# Designing a minibinder for fatty acid-binding protein 10-A

The target is fatty acid-binding protein 10-A, liver basic-like, from Clupeidae.

Target sequence: MAFNGAWQMYSQENHEEFFKVLSVPDTLVRIMRDVKPVTEIEQNGEDFVVTVKTPLRSTSNSFTLGRESIMNTMDGKKLKCMARMEDGKLICTTDKFTHVREVQGEEMVETMTAGATSLIRRSKKI

Starting binder: MTKEEVLALRKVYEEWRDEQLREIKEAEDAGDEEALAWFNAPYIGMAIFELRDLLTRKWKEAQ

Co-folded model of the target and the binder:
């Protein structure tokens, strides 16, 4: 299962424009180049558990390919999302956002799109 | 980075976070489903989460 493992983020592209769309102040956007989350992925068939970790906290979401899943937002509300696999890309969509994950050798590339703006993060398997 | 600099960034973060939460509350009270879909987007939550943890780390590392 290509996605299985722990993935350490080591680079970001376009994070300043992406977080400005979310109204994050410029002084904070500049320090966000220093974030280094680890993403742990466990795949069993069509079932996924994705856990995003920082040194202080972790957050997990579970979903199944081809089915609508419910994700919790930070304010405790629920979002519907749909997960599918297309050409080796794990695609998770909500009504406003798309998150694509693809494994390229020992690297995972994530593309997070909000409107016309995308954030690209690259992680290496650890 | 000095502790004074980290403290200043933390105040900016708290003001931004509180503004996002206030706007979400106002949209909820008005029944504005389009605004709620935007403010409830997982990426705003991601930014809140990542910035808090980052600022905590920079505080521990500060001189």
């Amino acid at each position: 299962m290509a996605f299985n493992g722990a993935w350490q983020m080591y680079s970001q592209e376009n994070h300043e424009e992406f977080f400005k769309v979310l109204s994050v102040p410029d002084t904070l956007v500049r320090i966000m180049r220093d974030v280094k989350p680890v993403t742990e992925i466990e795949q069993n068939g069509e079932d996924f558990v994705v856990t995003v970790k920082t040194p202080l906290r972790s957050t997990s979401n579970s979903f199944t390919l081809g089915r609508e899943s419910i994700m919790n937002t930070m304010d405790g509300k629920k979002l519907k999302c749909m997960a599918r696999m297309e050409d080796g890309k794990l695609i998770c969509t909500t009504d406003k956002f798309t998150h694509v994950r693809e494994v390229q050798g020992e690297e995972m590339v994530e593309t997070m799109t909000a409107g016309a703006t995308s954030l690209i993060r690259r992680s290496k398997k650890i | 980075m000095t502790k004074e600099e980290v403290l200043a960034l933390r105040k900016v973060y708290e003001e931004w976070r509180d503004e996002q939460l206030r706007e979400i509350k106002e949209a909820e009270d008005a029944g504005d489903e389009e605004a709620l879909a935007w403010f409830n987007a997982p990426y705003i939550g991601m930014a809140i989460f990542e910035l808090r943890d980052l600022l905590t780390r920079k505080w521990k590392e500060a001189q």

Nothing here rests on binding measurements; every structure and outcome is predicted.

## W16S/F49Y

Binder W16 lies against target S23, V24 and P25, hydrogen-bonding to the S23 backbone, while binder F49 rests on target T54 and R57. The pair is predicted to destabilize the complex severely. No reliable pose emerges. Serine probably leaves too much of the loop uncovered, though the added tyrosine hydroxyl could also be responsible.

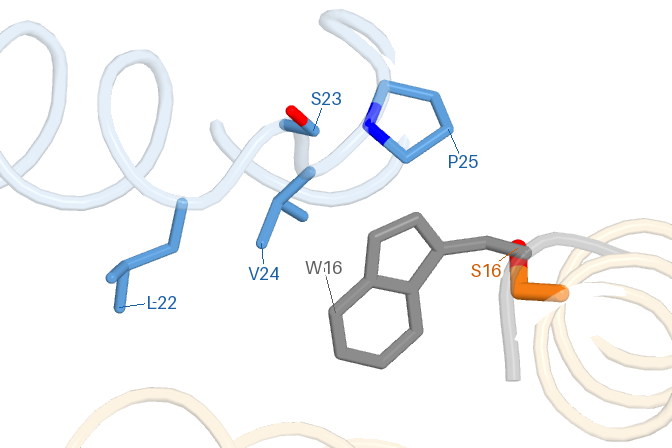
W16S is overlaid on the parent pose beside target L22, S23, V24 and P25, with the old side chain gray, the new one orange and target residues blue. In every panel, a dashed line is a polar contact in that particular model; the text counts only contacts that most of the models share.

## I24L/A47L/L54Q

Binder I24 grazes target D75, A47 touches target F19, and L54 sits on target I31 and D34. Predicted binding gets worse. L24 reaches target K77, L47 adds target L22, and Q54 hydrogen-bonds to the target's I31 backbone. Binder Y43 loses target L22, so the larger residue at 47 may be displacing a neighbor.

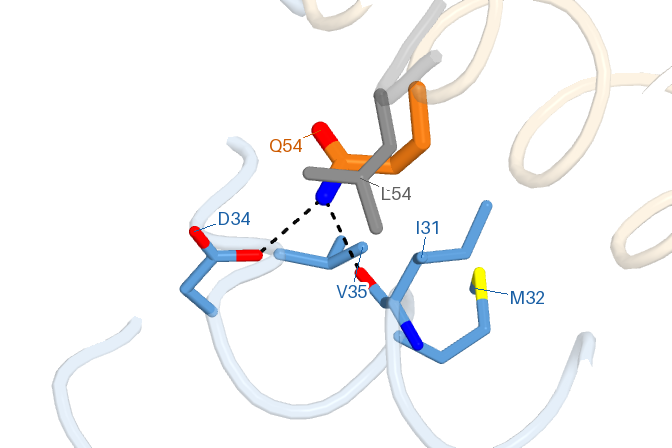
L54Q is shown with target I31, M32, D34 and V35.

## L54F/R57Q

Binder L54 contacts target I31 and D34, and binder R57 hydrogen-bonds to the D34 backbone. In the model, this mutant looks like a step backward. F54 adds target V35, but Q57 only brushes target P55. Losing the hydrogen bond may outweigh the extra packing.

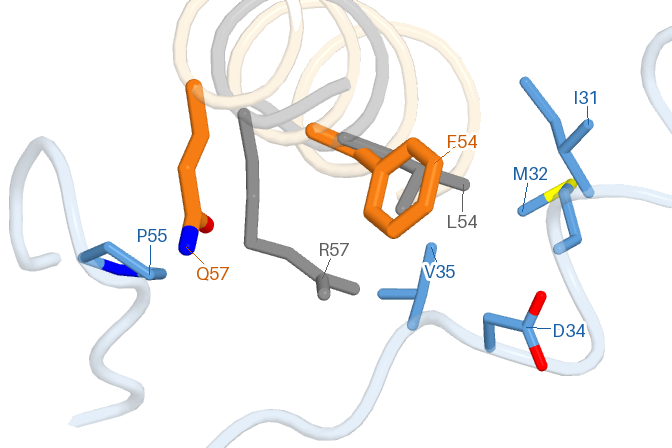
L54F/R57Q is shown with target I31, D34, V35 and P55.

## F39R/N40R

Binder F39 has no consistent contact, and N40 only skims target T73, D75, K77 and L79. These mutations are predicted to stabilize the complex. R40 lies against target T73 and K77 and forms a salt bridge with D75, while binder L21 and I24 settle onto the target's M74–D75 loop. R39 hardly reaches the target, so R40 is the likelier contributor, though it is not tested alone. This candidate becomes the parent sequence.

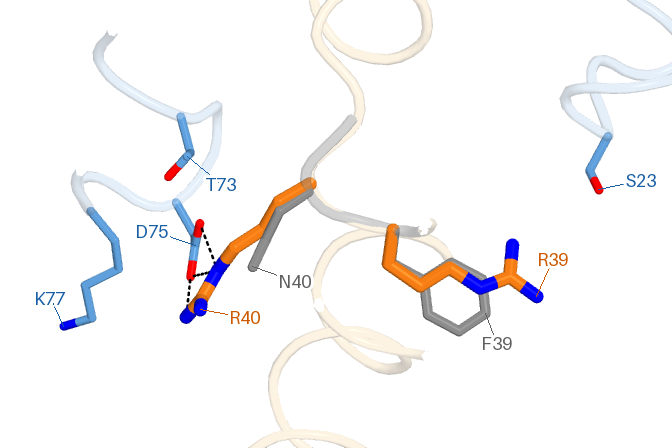
F39R/N40R is shown with target S23, T73, D75 and K77.

## L21V/A47M

Binder L21 now covers target M74 and D75, and A47 sits on target F19. Here, computed binding weakens. V21 keeps only a glancing contact with target M74. M47 spreads onto target L22, V24 and M32, but binder I44 loses L22. As with leucine at 47, extra bulk seems to cost a neighbor its contact.

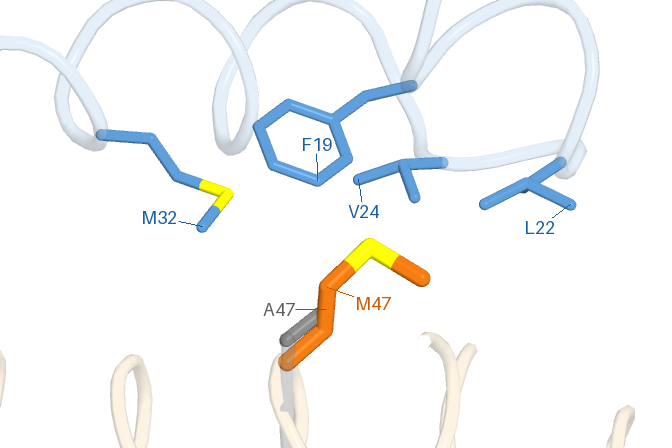
A47M is shown with target F19, L22, V24 and M32.

## I48T/L55A

Binder I48 rests on target M74, and L55 on target I31. The modelled mutant is a large step backward. T48 scarcely reaches M74, A55 has no steady partner, and binder I24 also leaves M74. Shortening both side chains probably exposes hydrophobic surface on two separate parts of the target.

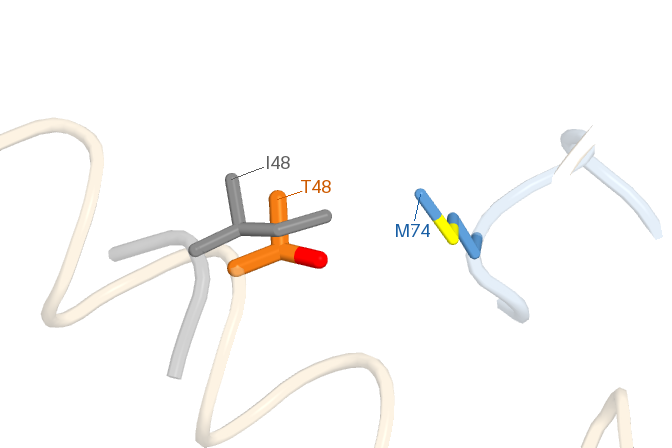
I48T is shown with target M74.

## F49S/R52E

Binder F49 lies along target T54, R57, S58 and T59, and binder R52 sits close to the like-charged target R57. The predicted stability of the complex is essentially unchanged. S49 hydrogen-bonds to target R57, and E52 touches it without forming a salt bridge. Relief of repulsion may offset the lost aromatic packing. The parent sequence stays.

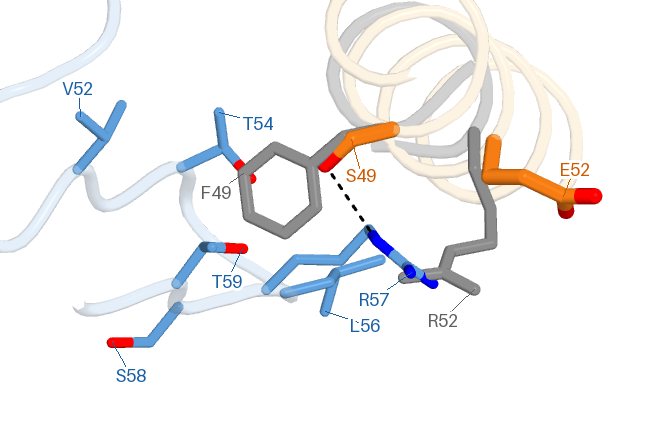
F49S/R52E is shown with target V52, T54, L56, R57, S58 and T59.

## L9F/E34Y/K58G

Binder L9 touches target T27 and I31, and E34 pairs with target K96. Binder K58 contacts target I31 and pairs with target D34. Predicted binding stays about where it was. F9 adds target L28, Y34 lies against target K96, and G58 loses contact. Either both salt bridges are dispensable or the new packing compensates. None of these mutations is kept.

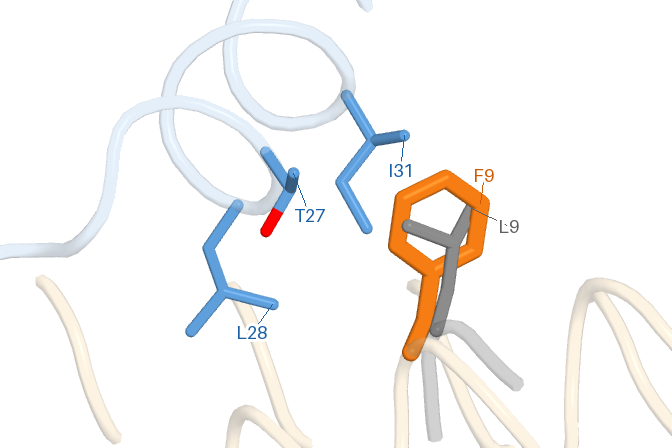
L9F is shown with target T27, L28 and I31.

## Y13W/W16Y/R52E

Binder Y13 touches target L28, W16 covers target S23 to P25, and R52 still faces target R57. Computationally, this mutant looks like an improvement. W13 keeps L28, and Y16 covers the same loop while shifting its hydrogen bond to the target's L22 backbone. E52 now forms a salt bridge with target R57 and touches L56. Turning repulsion into attraction is a plausible reason, although the aromatic swaps may contribute. All three mutations enter the parent sequence.

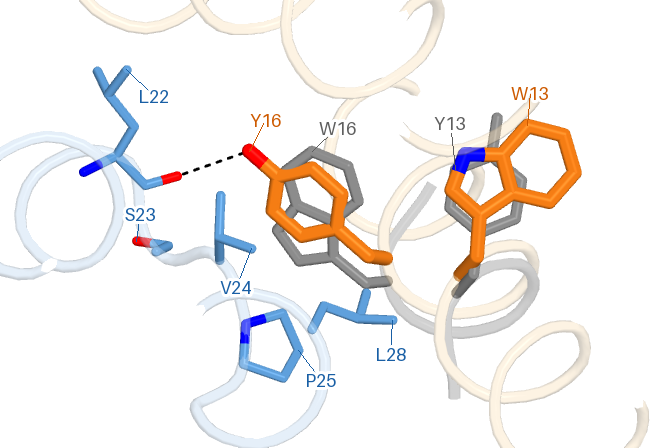
Y13W and W16Y are shown with target L22, S23, V24, P25 and L28.

## Y43D/E50A/D53E

Binder Y43 nestles against target F18, F97 and M112 and hydrogen-bonds to the T98 backbone. Binder E50 touches target V35 and P37 and pairs with R121, while binder D53 contacts target T54. The combination is predicted to be strongly destabilizing. The binder has no dependable placement, plausibly because aspartate brings a charge into hydrophobic surroundings while alanine removes a salt bridge.

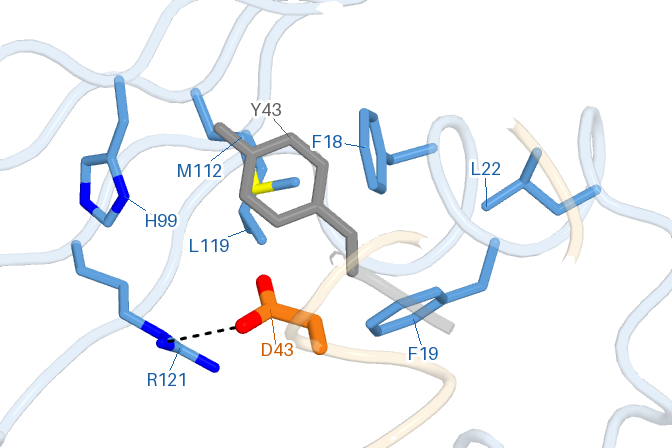
Y43D is shown with target F18, F19, L22, H99, M112, L119 and R121.

## R40N/Y43L/R57E

Binder R40 pairs with target D75, while binder Y43 and R57 hydrogen-bond to the backbones of target T98 and D34, respectively. Binding is expected to get worse. N40 retains only target T73, L43 keeps the hydrophobic contacts without the hydrogen bond, and E57 rests on target P55. Three polar interactions disappear together, and their individual costs cannot be separated.

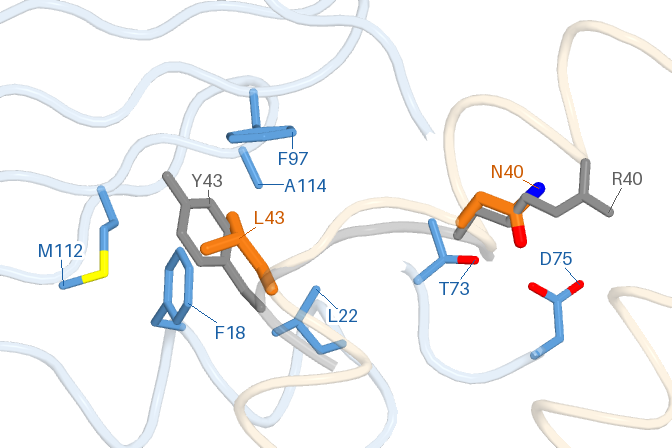
R40N and Y43L are shown with target F18, L22, T73, D75, F97, M112 and A114.

## E28K/D53K

Binder E28 just reaches target K77, and D53 sits against target T54. The prediction is a major step backward. No convincing pose remains. The modest original contacts do not explain this, though both new lysines could be repelled by nearby target lysines.

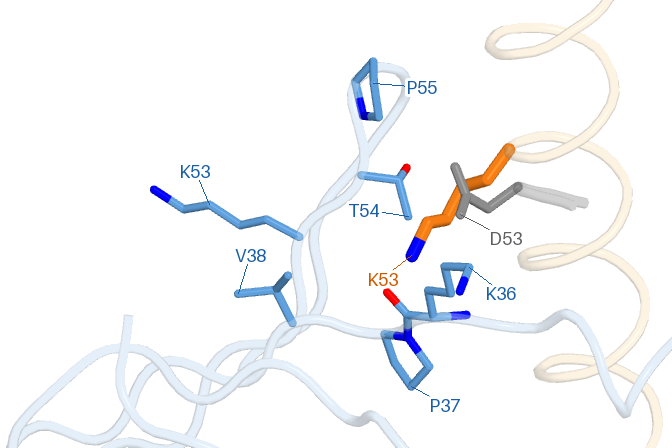
D53K is overlaid on the parent pose beside target K36, P37, K53, T54 and P55.

## Y16H/F49W/K58G

Binder Y16 covers target S23 to P25 and hydrogen-bonds to the L22 backbone. Binder F49 lies on target V52, T54 and R57 to T59, and K58 pairs with target D34. The modelled complex is sharply destabilized. Its pose becomes uncertain. K58G was tolerated in an earlier combination, so suspicion falls on a histidine too small and polar for the loop, or a tryptophan too large for its site.

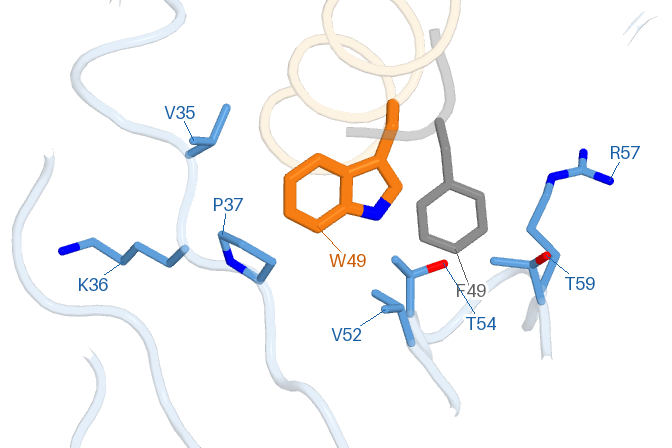
F49W is overlaid on the parent pose beside target V35, P37, V52, T54, R57 and T59.

## E50A/D53E

Binder E50 pairs with target R121 and touches V35 and P37; binder D53 contacts target T54. Predicted binding declines. A50 keeps only target V35, and E53 gains hydrogen bonds to target T54 and the L56 backbone, apparently too little to replace the salt bridge. This candidate differs from Y43D/E50A/D53E only by retaining Y43, which ties that mutant's much steeper decline to Y43D.

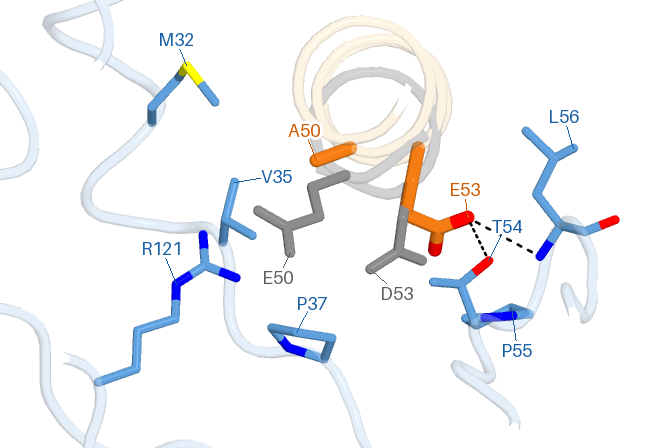
E50A/D53E is shown with target V35, P37, T54, P55, L56 and R121.

## E50Q/L51F

Binder E50 forms its salt bridge with target R121, and L51 sits among target L28, I31 and M32. In the model, this mutant is a substantial setback. Q50 makes only a hydrogen bond to R121, F51 extends to target V24, and binder F49 loses target V52 and T59. The missing charge probably hurts, and phenylalanine may also crowd the target helix.

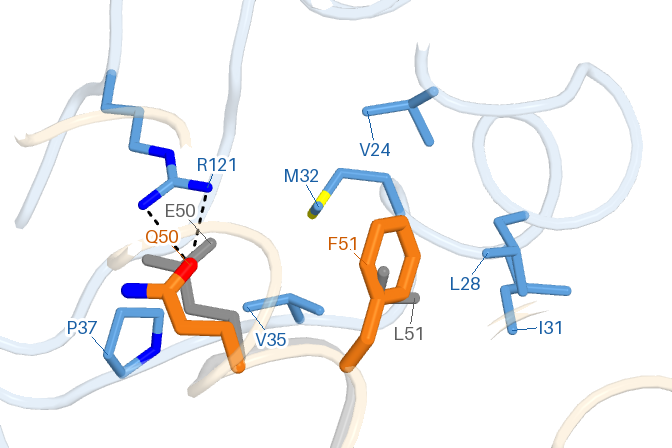
E50Q/L51F is shown with target V24, L28, I31, M32 and R121.

## M1Y/E52A

Binder M1 has no lasting contact, while E52 touches target L56 and pairs with target R57. These mutations are predicted to destabilize the complex. Y1 reaches target I31, but A52 loses both partners. The lost salt bridge is the likelier cause, with the terminal contact too weak to compensate.

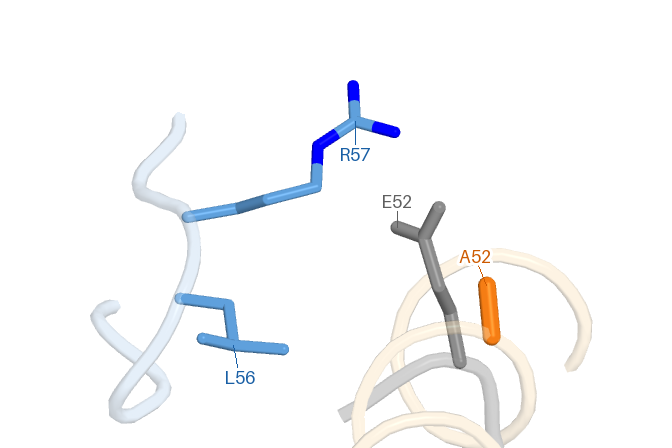
E52A is shown with target L56 and R57.

## What this target wants

The best design is Y13W/W16Y/F39R/N40R/R52E, predicted to bind better than the starting binder and with a confident interface.

Final sequence: MTKEEVLALRKVWEEYRDEQLREIKEAEDAGDEEALAWRRAPYIGMAIFELEDLLTRKWKEAQ

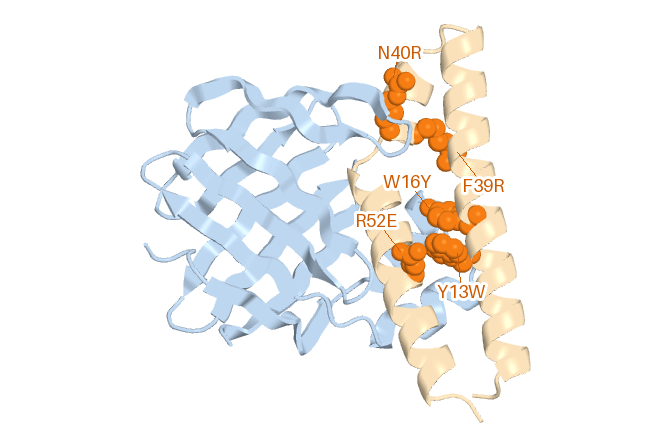
The final complex shows the target in pale blue, the binder in pale orange and the side chains that differ from the start as orange spheres.

The predictions favor a hydrophobic interface supported by well-placed charges, although most evidence comes from combined mutations. Binder Y43 suits target F18, F97 and M112, and a large aromatic at binder position 16 covers the target's S23–P25 loop. Aliphatic binder residues L21, I24 and I48 shield target M74, while binder L51, L54 and L55 cover target I31. Position 47 appears best kept small. Binder F49 fits the target's strands; serine is tolerated there alongside R52E, whereas candidates with tyrosine or tryptophan lose their pose.

Among polar contacts, the models favor binder R40 against target D75, binder E50 against target R121 and binder E52 against target R57, along with binder R57 bonding to the target's D34 backbone. They argue against aspartate at binder position 43, neutralizing 50, introducing lysines at 28 and 53 together, and shortening the side chains at 48 and 55 together. Extra contacts from bulkier residues do not by themselves improve predicted binding.